Student: The target is a thioredoxin family protein from Adhaeribacter.

Target sequence: MPIQKATDTELRSLIFENARVVVKFTKTDCPVCERMGQTFRKLSEDARYQDVKFLLMDAAENPVSSKEVHLSGTPFFAVYLGGILIQCKLVAEENELEELLAELHKV

Starting minibinder: MSEAERRIEEFRRVLEKMAEEFEAVPEGGDPSGFFFEYKPEDPLAAKALLINAKFYRELYLLLISDLSWSEKRRRAREAFDRSLREIERLVRQ

Predicted complex (target, then binder):
């Protein structure tokens, strides 16, 4: 499933239109963001997450969404179930991101 | 009170907080502040979250609809009552 670039004005509809959503908040000049971007792309194509909508948001360009998730740095990841933010955190390793994505299927 | 009653009350309070956010949106207002954060701490709470999320989505759809505020509130009350009955059934099974 293709990763969709999203903005503050789009996030509300996206999290209510899709049952499971993961958002990567990123910024320029961030080597960890680049490495995790490759991981994010790989996981977006993984069969385990075919029911998950993968979104990409620039943290600086989207201050409303960044504030709502209590963004503490980048790359920051948030997972939504049916429009509800259920977990978010800084992630620097693939296994941490896989653990976060797994929260979306613990129902 | 029983454990079942405590869990039902716990999940009812989540519905109540969601309804409070619905009522807080000004008439004709933008639902951009319509936001909810909740992390389930056990398997029962995770199952209840699906019911809560369905209710929350129904509220969102009402907010963006062209219905009058009186109609939005009436339908929100109906959705609340349905969701509470689903929670009661979940906990009691």
């Amino acid at each position: 499933m293709p990763i969709q670039k999203a903005t503050d004005t789009e996030l509300r509809s996206l999290i209510f239109e899709n049952a499971r959503v993961v958002v990567k908040f990123t910024k320029t000049d961030c080597p960890v963001c680049e490495r995790m971007g490759q991981t994010f792309r790989k996981l977006s194509e993984d069969a385990r997450y075919q029911d998950v909508k993968f979104l990409l948001m620039d943290a600086a360009e989207n201050p409303v969404s960044s504030k709502e998730v209590h963004l503490s740095g980048t790359p920051f990841f948030a997972v939504y179930l049916g429009g509800i933010l259920i977990q978010c955190k800084l992630v620097a390793e693939e296994n941490e991101l896989e653990e976060l994505l797994a929260e979306l299927h613990k129902v | 009170m029983s454990e079942a009653e405590r869990r039902i009350e716990e999940f009812r309070r989540v519905l109540e907080k969601m309804a409070e956010e619905f009522e807080a949106v000004p008439e004709g207002g933008d639902p951009s502040g319509f936001f909810f954060e909740y992390k389930p701490e056990d398997p029962l709470a995770a199952k209840a979250l699906l019911i809560n999320a369905k209710f929350y989505r129904e509220l969102y759809l009402l907010l963006i609809s062209d219905l009058s505020w009186s109609e939005k509130r009436r339908r929100a009350r109906e959705a609340f009552d349905r969701s509470l009955r689903e929670i009661e059934r979940l906990v009691r099974q």

Tutor: All structures and outcomes here come from prediction rather than measurement.

Student: The binder's Lys17 in helix 1 and Trp69 in helix 3 make no consistent target contact. Does the Lys17→Glu/Trp69→Arg variant weaken or strengthen the association?

Tutor: It is predicted to do neither, so the starting design remains the baseline. Neither new residue engages the target, which probably explains why such different side chains are tolerated.

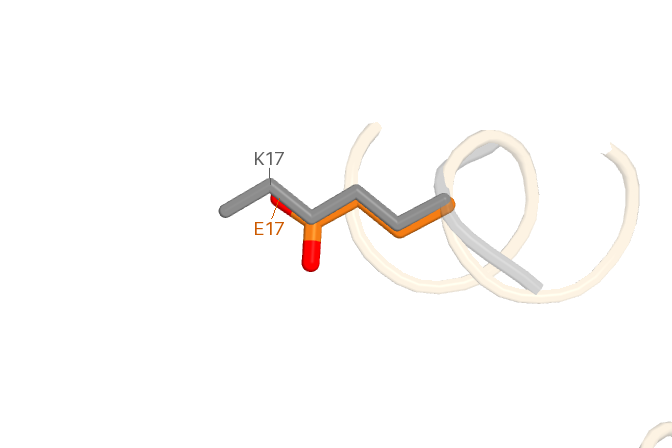
Lys17→Glu, with the old side chain gray and the new one orange; target residues, blue in close-ups, are too distant to appear. Throughout, dashed lines are the polar contacts of just the one model drawn; a bond that most other predictions lack is treated as absent in the text.

Student: The binder's strand residue Phe36 pairs backbones with target Leu85, while Arg57 in helix 2 rests on target Phe16 and hydrogen-bonds to its backbone. What's the verdict on Phe36→Leu/Arg57→Ala?

Tutor: Unfavourable, with far weaker predicted binding. No reliable pose emerges. Alanine cannot supply arginine's reach or side-chain hydrogen bond, a plausible cause, but Leu36 may share the blame.

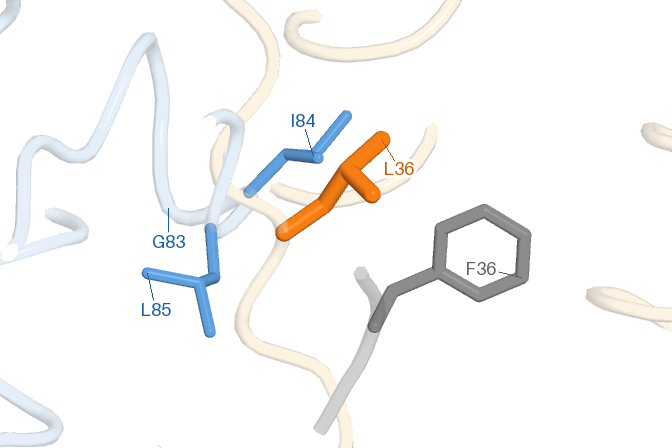
Phe36→Leu, overlaid on the baseline pose beside target Gly83, Ile84 and Leu85.

Student: Leu50 in binder helix 2 lies against target Val107. Can you tell me whether Leu50→Lys improves or worsens binding?

Tutor: Neither; it looks neutral in the prediction, and leucine stays. Lysine only grazes Val107, suggesting that this hydrophobic contact contributes little.

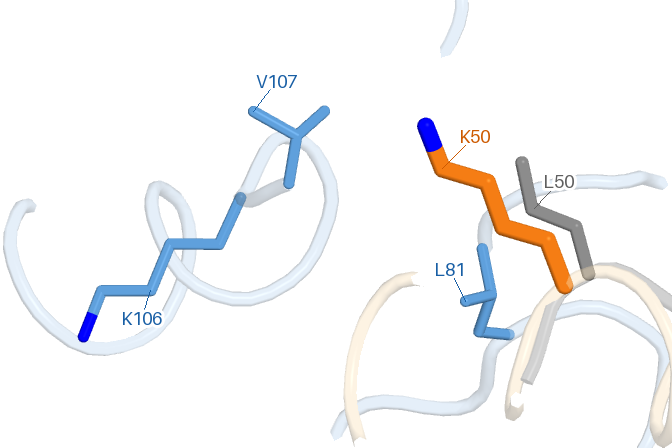
Leu50→Lys with target Leu81, Lys106 and Val107.

Student: The binder's loop residue Phe35 sits against target Glu68 and Leu85. Does Phe35→His weaken or strengthen the association?

Tutor: It strengthens the predicted association and becomes the baseline. His35 touches the same two residues. A polar ring may suit the acidic Glu68 better while still covering Leu85, although no new hydrogen bond appears.

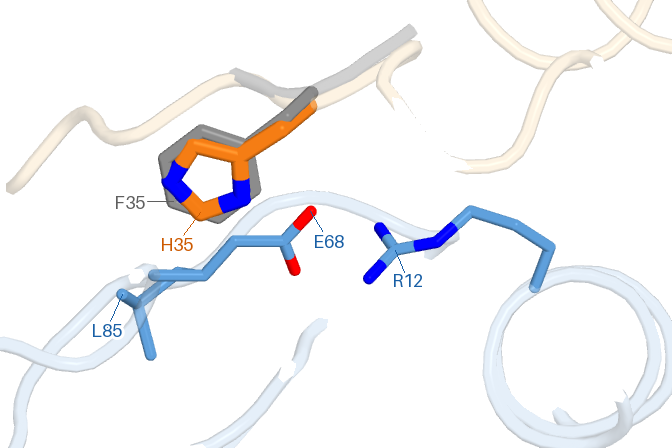
Phe35→His with target Arg12, Glu68 and Leu85.

Student: Binder Ala53 in helix 2 brushes target Leu81, Gly82 and Ile84, and binder Arg57 holds target Phe16. What's the verdict on Ala53→Phe/Arg57→Gln?

Tutor: Unfavourable: predicted binding is much weaker, and the binder cannot be placed with confidence. Phenylalanine may crowd the target's loop, or glutamine may hold Phe16 poorly. The two effects cannot be separated.

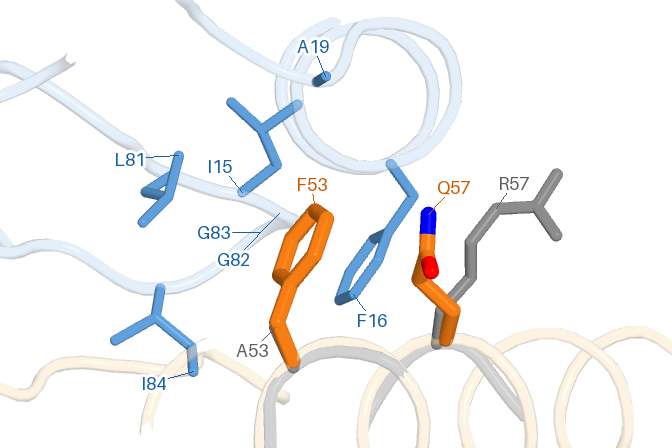
Ala53→Phe/Arg57→Gln, overlaid on the baseline pose near target Phe16 and Leu81 through Ile84.

Student: The binder's loop residue Lys39 hydrogen-bonds to target Gln87, and Asn52 in helix 2 just reaches target Ile84. Can you tell me whether Lys39→Arg/Asn52→Phe improves or worsens binding?

Tutor: It improves predicted binding, and both mutations join the baseline. Arg39 keeps the hydrogen bond and lies against target Ile86 and Gln87. Phe52 still only skims Ile84, but binder Leu49 now meets Ile86. Better packing along this target strand may explain the gain, though this variant alone cannot credit either mutation.

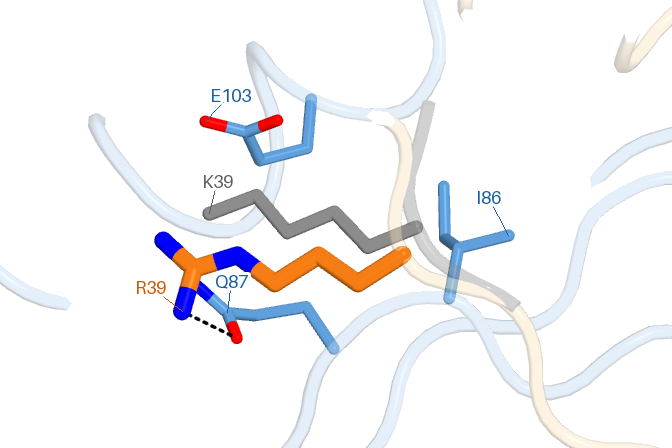
Lys39→Arg with target Ile86, Gln87 and Glu103.

Student: Pro43 in binder helix 2 has no regular partner on the target. Does Pro43→Glu weaken or strengthen the association?

Tutor: Neither, as modelled, so proline stays. Glutamate finds no partner either, so its charge probably has little to act on.

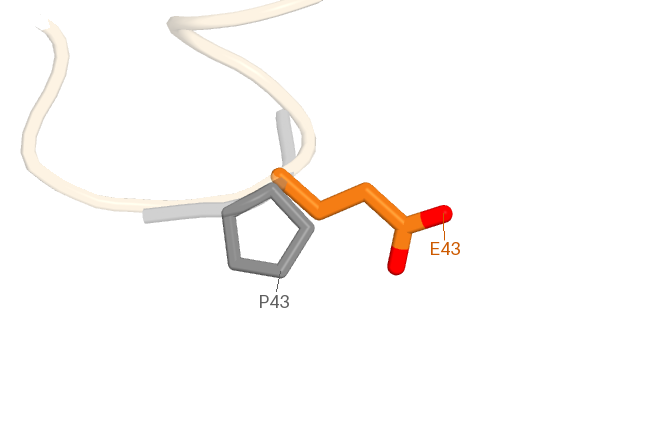
Pro43→Glu, with no target residue near enough to draw.

Student: Glu88 in binder helix 3 also lacks a lasting target contact. What's the verdict on Glu88→Lys?

Tutor: Neutral. Predicted binding is essentially unchanged, and the baseline stands. Lysine remains off the interface, where reversing the charge seems to matter little.

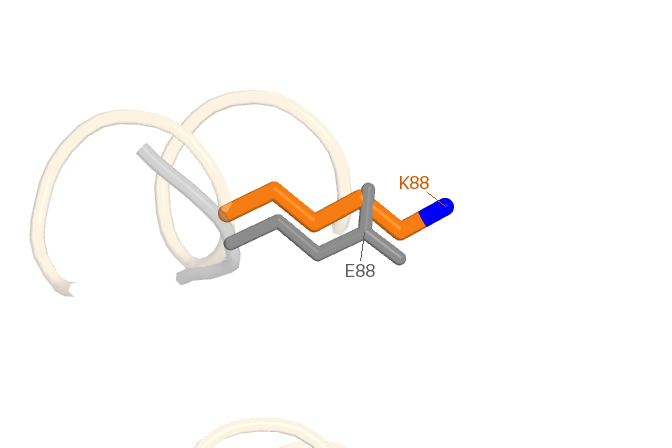
Glu88→Lys, with no target residue in drawing range.

Student: Binder His35 touches target Glu68 and Leu85, and binder Phe36 pairs with Leu85's backbone. Can you tell me whether His35→Lys/Phe36→Ile improves or worsens binding?

Tutor: It greatly worsens predicted binding. Lys35 forms a salt bridge with Glu68 but also approaches the target's positive Arg12. Ile36 keeps the pairing and contacts target Ile84, while binder Met18 loses Ile84 and binder Phe34 loses target Arg12 and Phe16. Repulsion, altered strand packing or both may outweigh the salt bridge.

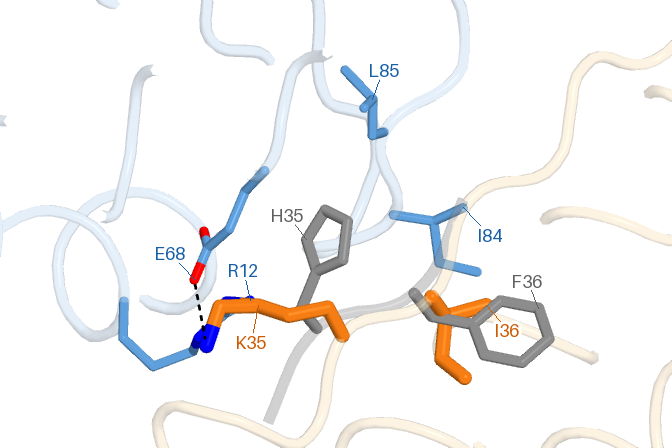
His35→Lys/Phe36→Ile with target Arg12, Glu68, Ile84 and Leu85.

Student: Binder Arg39 lies against target Ile86 and Gln87, hydrogen-bonding to the latter. Does Arg39→Thr weaken or strengthen the association?

Tutor: It does neither in the prediction, so arginine stays. Threonine hydrogen-bonds to Ile86's backbone instead, which may compensate. Binder Phe34 loses its backbone hydrogen bond to target Arg12 without evident cost.

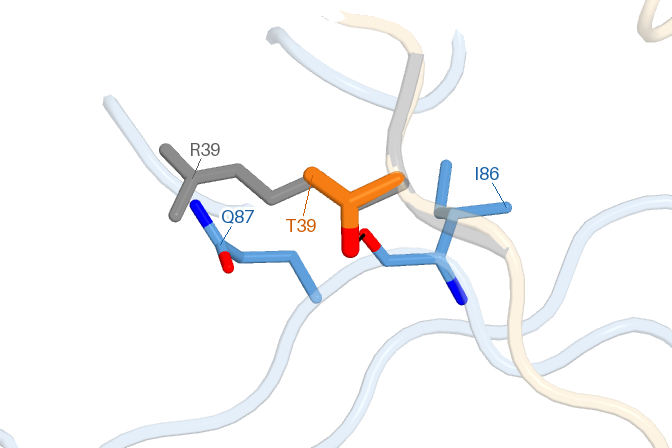
Arg39→Thr with target Ile86 and Gln87.

Student: Tyr38 in the binder's strand also pairs backbones with target Leu85. What's the verdict on Tyr38→Phe?

Tutor: Neutral for computed binding, and it isn't kept. The pairing persists, presumably because a bond between backbones has no need of tyrosine's hydroxyl.

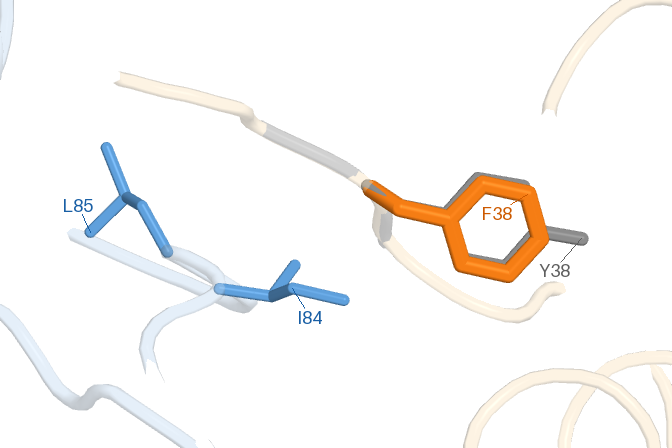
Tyr38→Phe with target Ile84 and Leu85.

Student: Tyr60 in binder helix 2 leans on target Phe16. Can you tell me whether Tyr60→Ile improves or worsens binding?

Tutor: It worsens predicted binding. Ile60 still touches Phe16, and binder Phe36, Pro40 and Leu61 gain contacts with target Ile84, Ile86 and Phe16, respectively. However, binder Phe34 loses target Arg12 and Phe16, and binder Met18 loses Ile84. Replacing a flat ring with a branched side chain seems to shift the binder into a poorer fit.

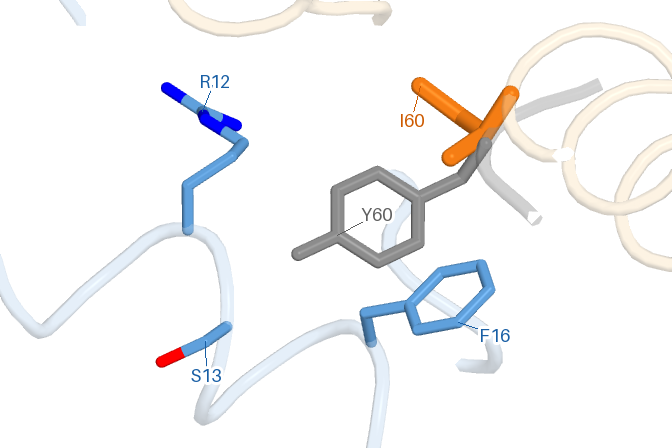
Tyr60→Ile with target Arg12, Ser13 and Phe16.

Student: Ala46 in binder helix 2 lightly touches Lys106 and Val107 at the target's tail. Does Ala46→Ser weaken or strengthen the association?

Tutor: It is expected to do neither, and alanine stays. Serine makes the same faint contacts, probably because it is nearly as small.

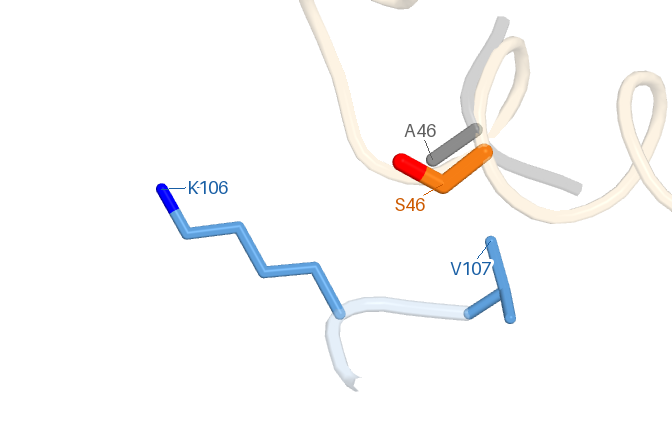
Ala46→Ser with target Lys106 and Val107.

Student: With binder Arg39 on target Ile86 and Gln87, and binder Ala46 beside that tail, what's the verdict on Arg39→Leu/Ala46→Asp?

Tutor: Unfavourable, with far weaker modelled binding. Leu39 keeps only Ile86, while Asp46 forms a salt bridge with target Lys106. Leucine's side chain cannot hydrogen-bond, and aspartate generally suits helices poorly, so either could be responsible.

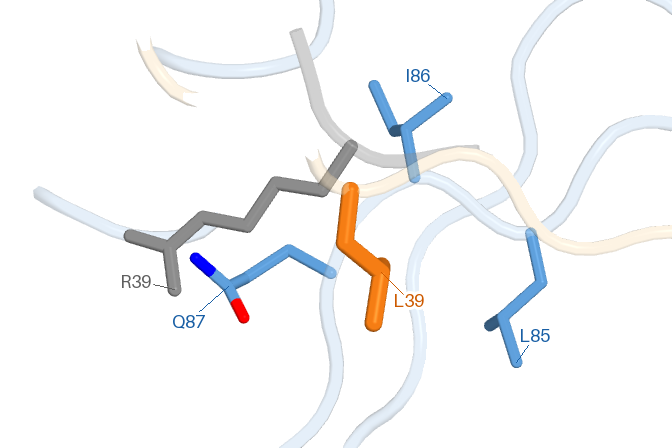
Arg39→Leu with target Leu85, Ile86 and Gln87.

Student: Can you tell me whether Arg39→Lys, restoring the binder's original residue beside target Ile86 and Gln87, improves or worsens binding?

Tutor: Neither; the prediction looks neutral, and arginine stays. Lysine touches Gln87 without the hydrogen bond or the Ile86 contact, so neither appears essential. That points to Phe52 as the likelier source of the earlier gain, though its slight target contact doesn't explain why.

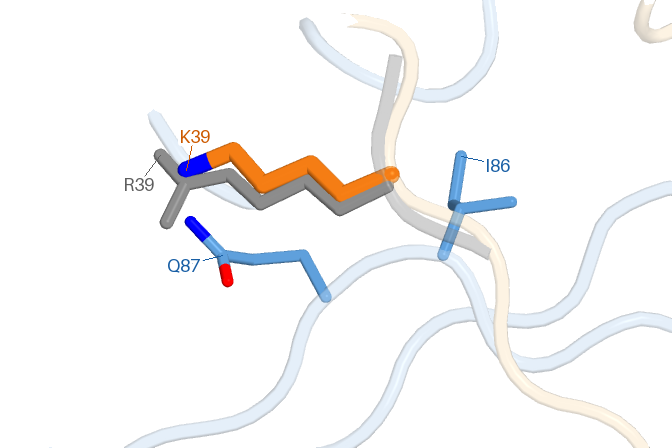
Arg39→Lys with target Ile86 and Gln87.

Student: In binder helix 2, Tyr56 contacts target Phe16 and Ile84, while Arg57 rests on Phe16 and bonds to its backbone. Does Tyr56→Phe/Arg57→Lys weaken or strengthen the association?

Tutor: It strengthens the computed association, and both mutations enter the baseline. Phe56 keeps its partners and adds target Gly83, while Lys57 preserves both interactions with Phe16. Dropping the hydroxyl may let the ring settle into this nonpolar patch, but lysine could contribute too.

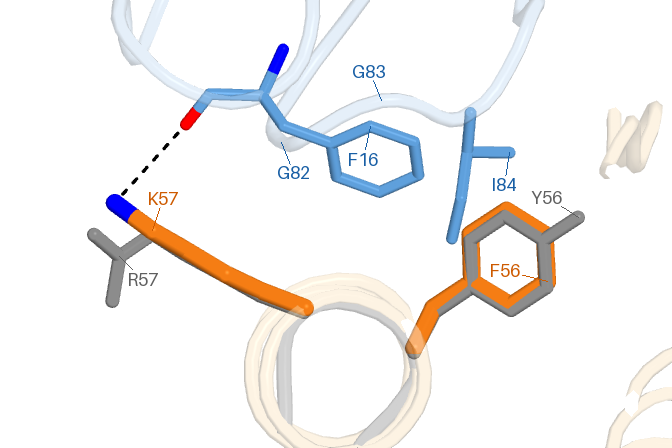
Tyr56→Phe/Arg57→Lys with target Phe16, Gly82, Gly83 and Ile84.

Student: Binder Ala46 still only brushes target Lys106 and Val107. What's the verdict on Ala46→Glu?

Tutor: Neutral, with predicted binding about the same, so alanine remains. Glutamate makes fuller contact with both residues to no apparent benefit. Negative charge here therefore seems insufficient to explain the loss in the Asp46 variant.

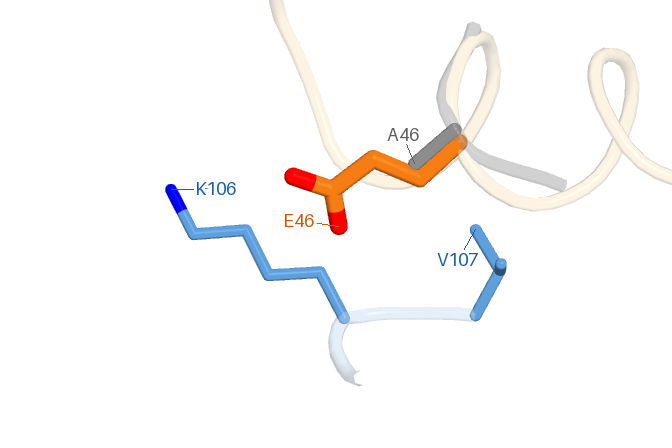
Ala46→Glu with target Lys106 and Val107.

Student: In the binder's loop, Pro31 grazes target Arg12 and Phe34 lies on target Phe16. Can you tell me whether Pro31→Thr/Phe34→Leu improves or worsens binding?

Tutor: Neither, by prediction, and the baseline holds. Thr31 hardly reaches Arg12, while Leu34 contacts Phe16 and hydrogen-bonds to Arg12 through its own backbone. A nonaromatic hydrophobic residue seems adequate here.

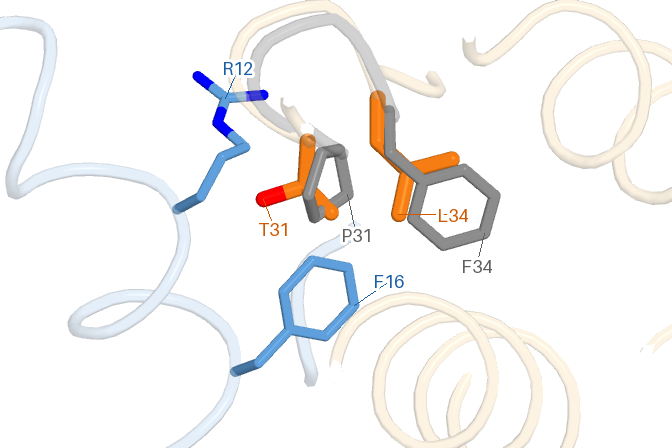
Pro31→Thr/Phe34→Leu with target Arg12 and Phe16.

Student: Leu49 in binder helix 2 nestles among target Leu81, Ile84, Ile86 and Val107, and binder Phe52 skims Ile84. Does Leu49→Lys/Phe52→Trp weaken or strengthen the association?

Tutor: It sharply weakens the predicted association. Lys49 retains only Leu81, Trp52 still just reaches Ile84, and binder Arg39 loses its packing against target Gln87. Putting a charge into a hydrophobic cluster is a likely cause, although tryptophan's bulk may also hurt.

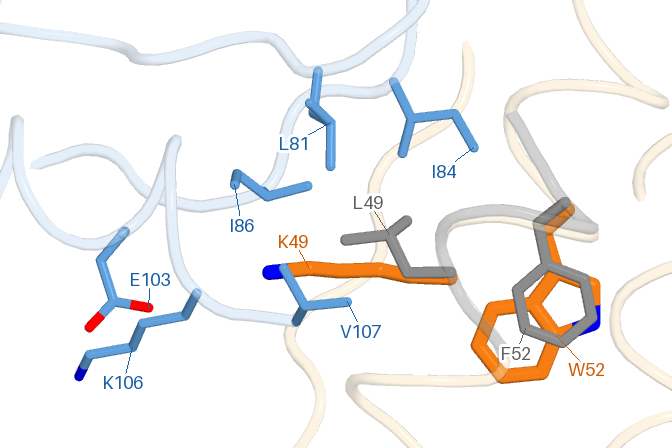
Leu49→Lys/Phe52→Trp with target residues including Leu81, Ile84, Ile86 and Val107.

Student: Which design comes out best overall?

Tutor: The one carrying Phe35→His/Lys39→Arg/Asn52→Phe/Tyr56→Phe/Arg57→Lys. It is predicted to bind far better than the start, with a confidently modelled interface.

Final sequence: MSEAERRIEEFRRVLEKMAEEFEAVPEGGDPSGFHFEYRPEDPLAAKALLIFAKFFKELYLLLISDLSWSEKRRRAREAFDRSLREIERLVRQ

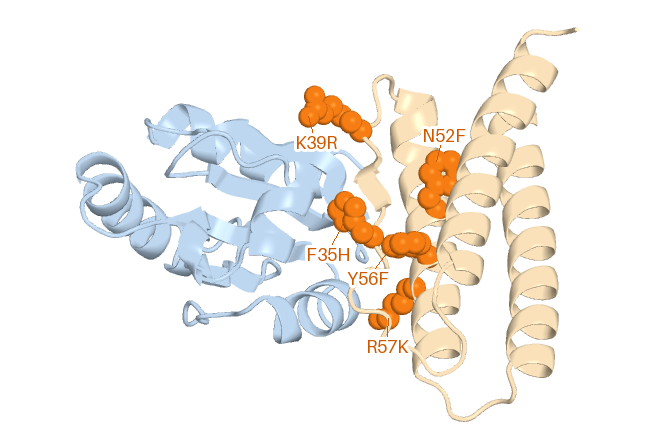
The final complex, with the target pale blue, the binder pale orange and side chains changed from the start as orange spheres.

Student: So what does this target want from a binder?

Tutor: The predictions favour a strand that pairs with target Leu85 through the backbones of binder residues 36 and 38, with hydrophobic packing alongside. Binder Leu49 meets the target's Leu81, Ile84, Ile86 and Val107, while binder Phe34, Phe56 and Tyr60 gather around target Phe16. Rings look preferable at binder positions 56 and 60, as does phenylalanine at 52, whereas 34 also accepts leucine.

Among the binder's polar residues, they favour histidine at 35 beside target Glu68, and a long, positive side chain at 57 that reaches target Phe16's backbone. Position 39 accepts arginine, lysine or threonine.

They disfavour isoleucine at 60. Paired mutations also cast suspicion on lysine at 35 or 49, bulk at 53, shorter side chains at 57, losing the ring at 36, and Leu39 combined with Asp46. New salt bridges do not guarantee better predicted binding, and the mutations away from the interface make little difference.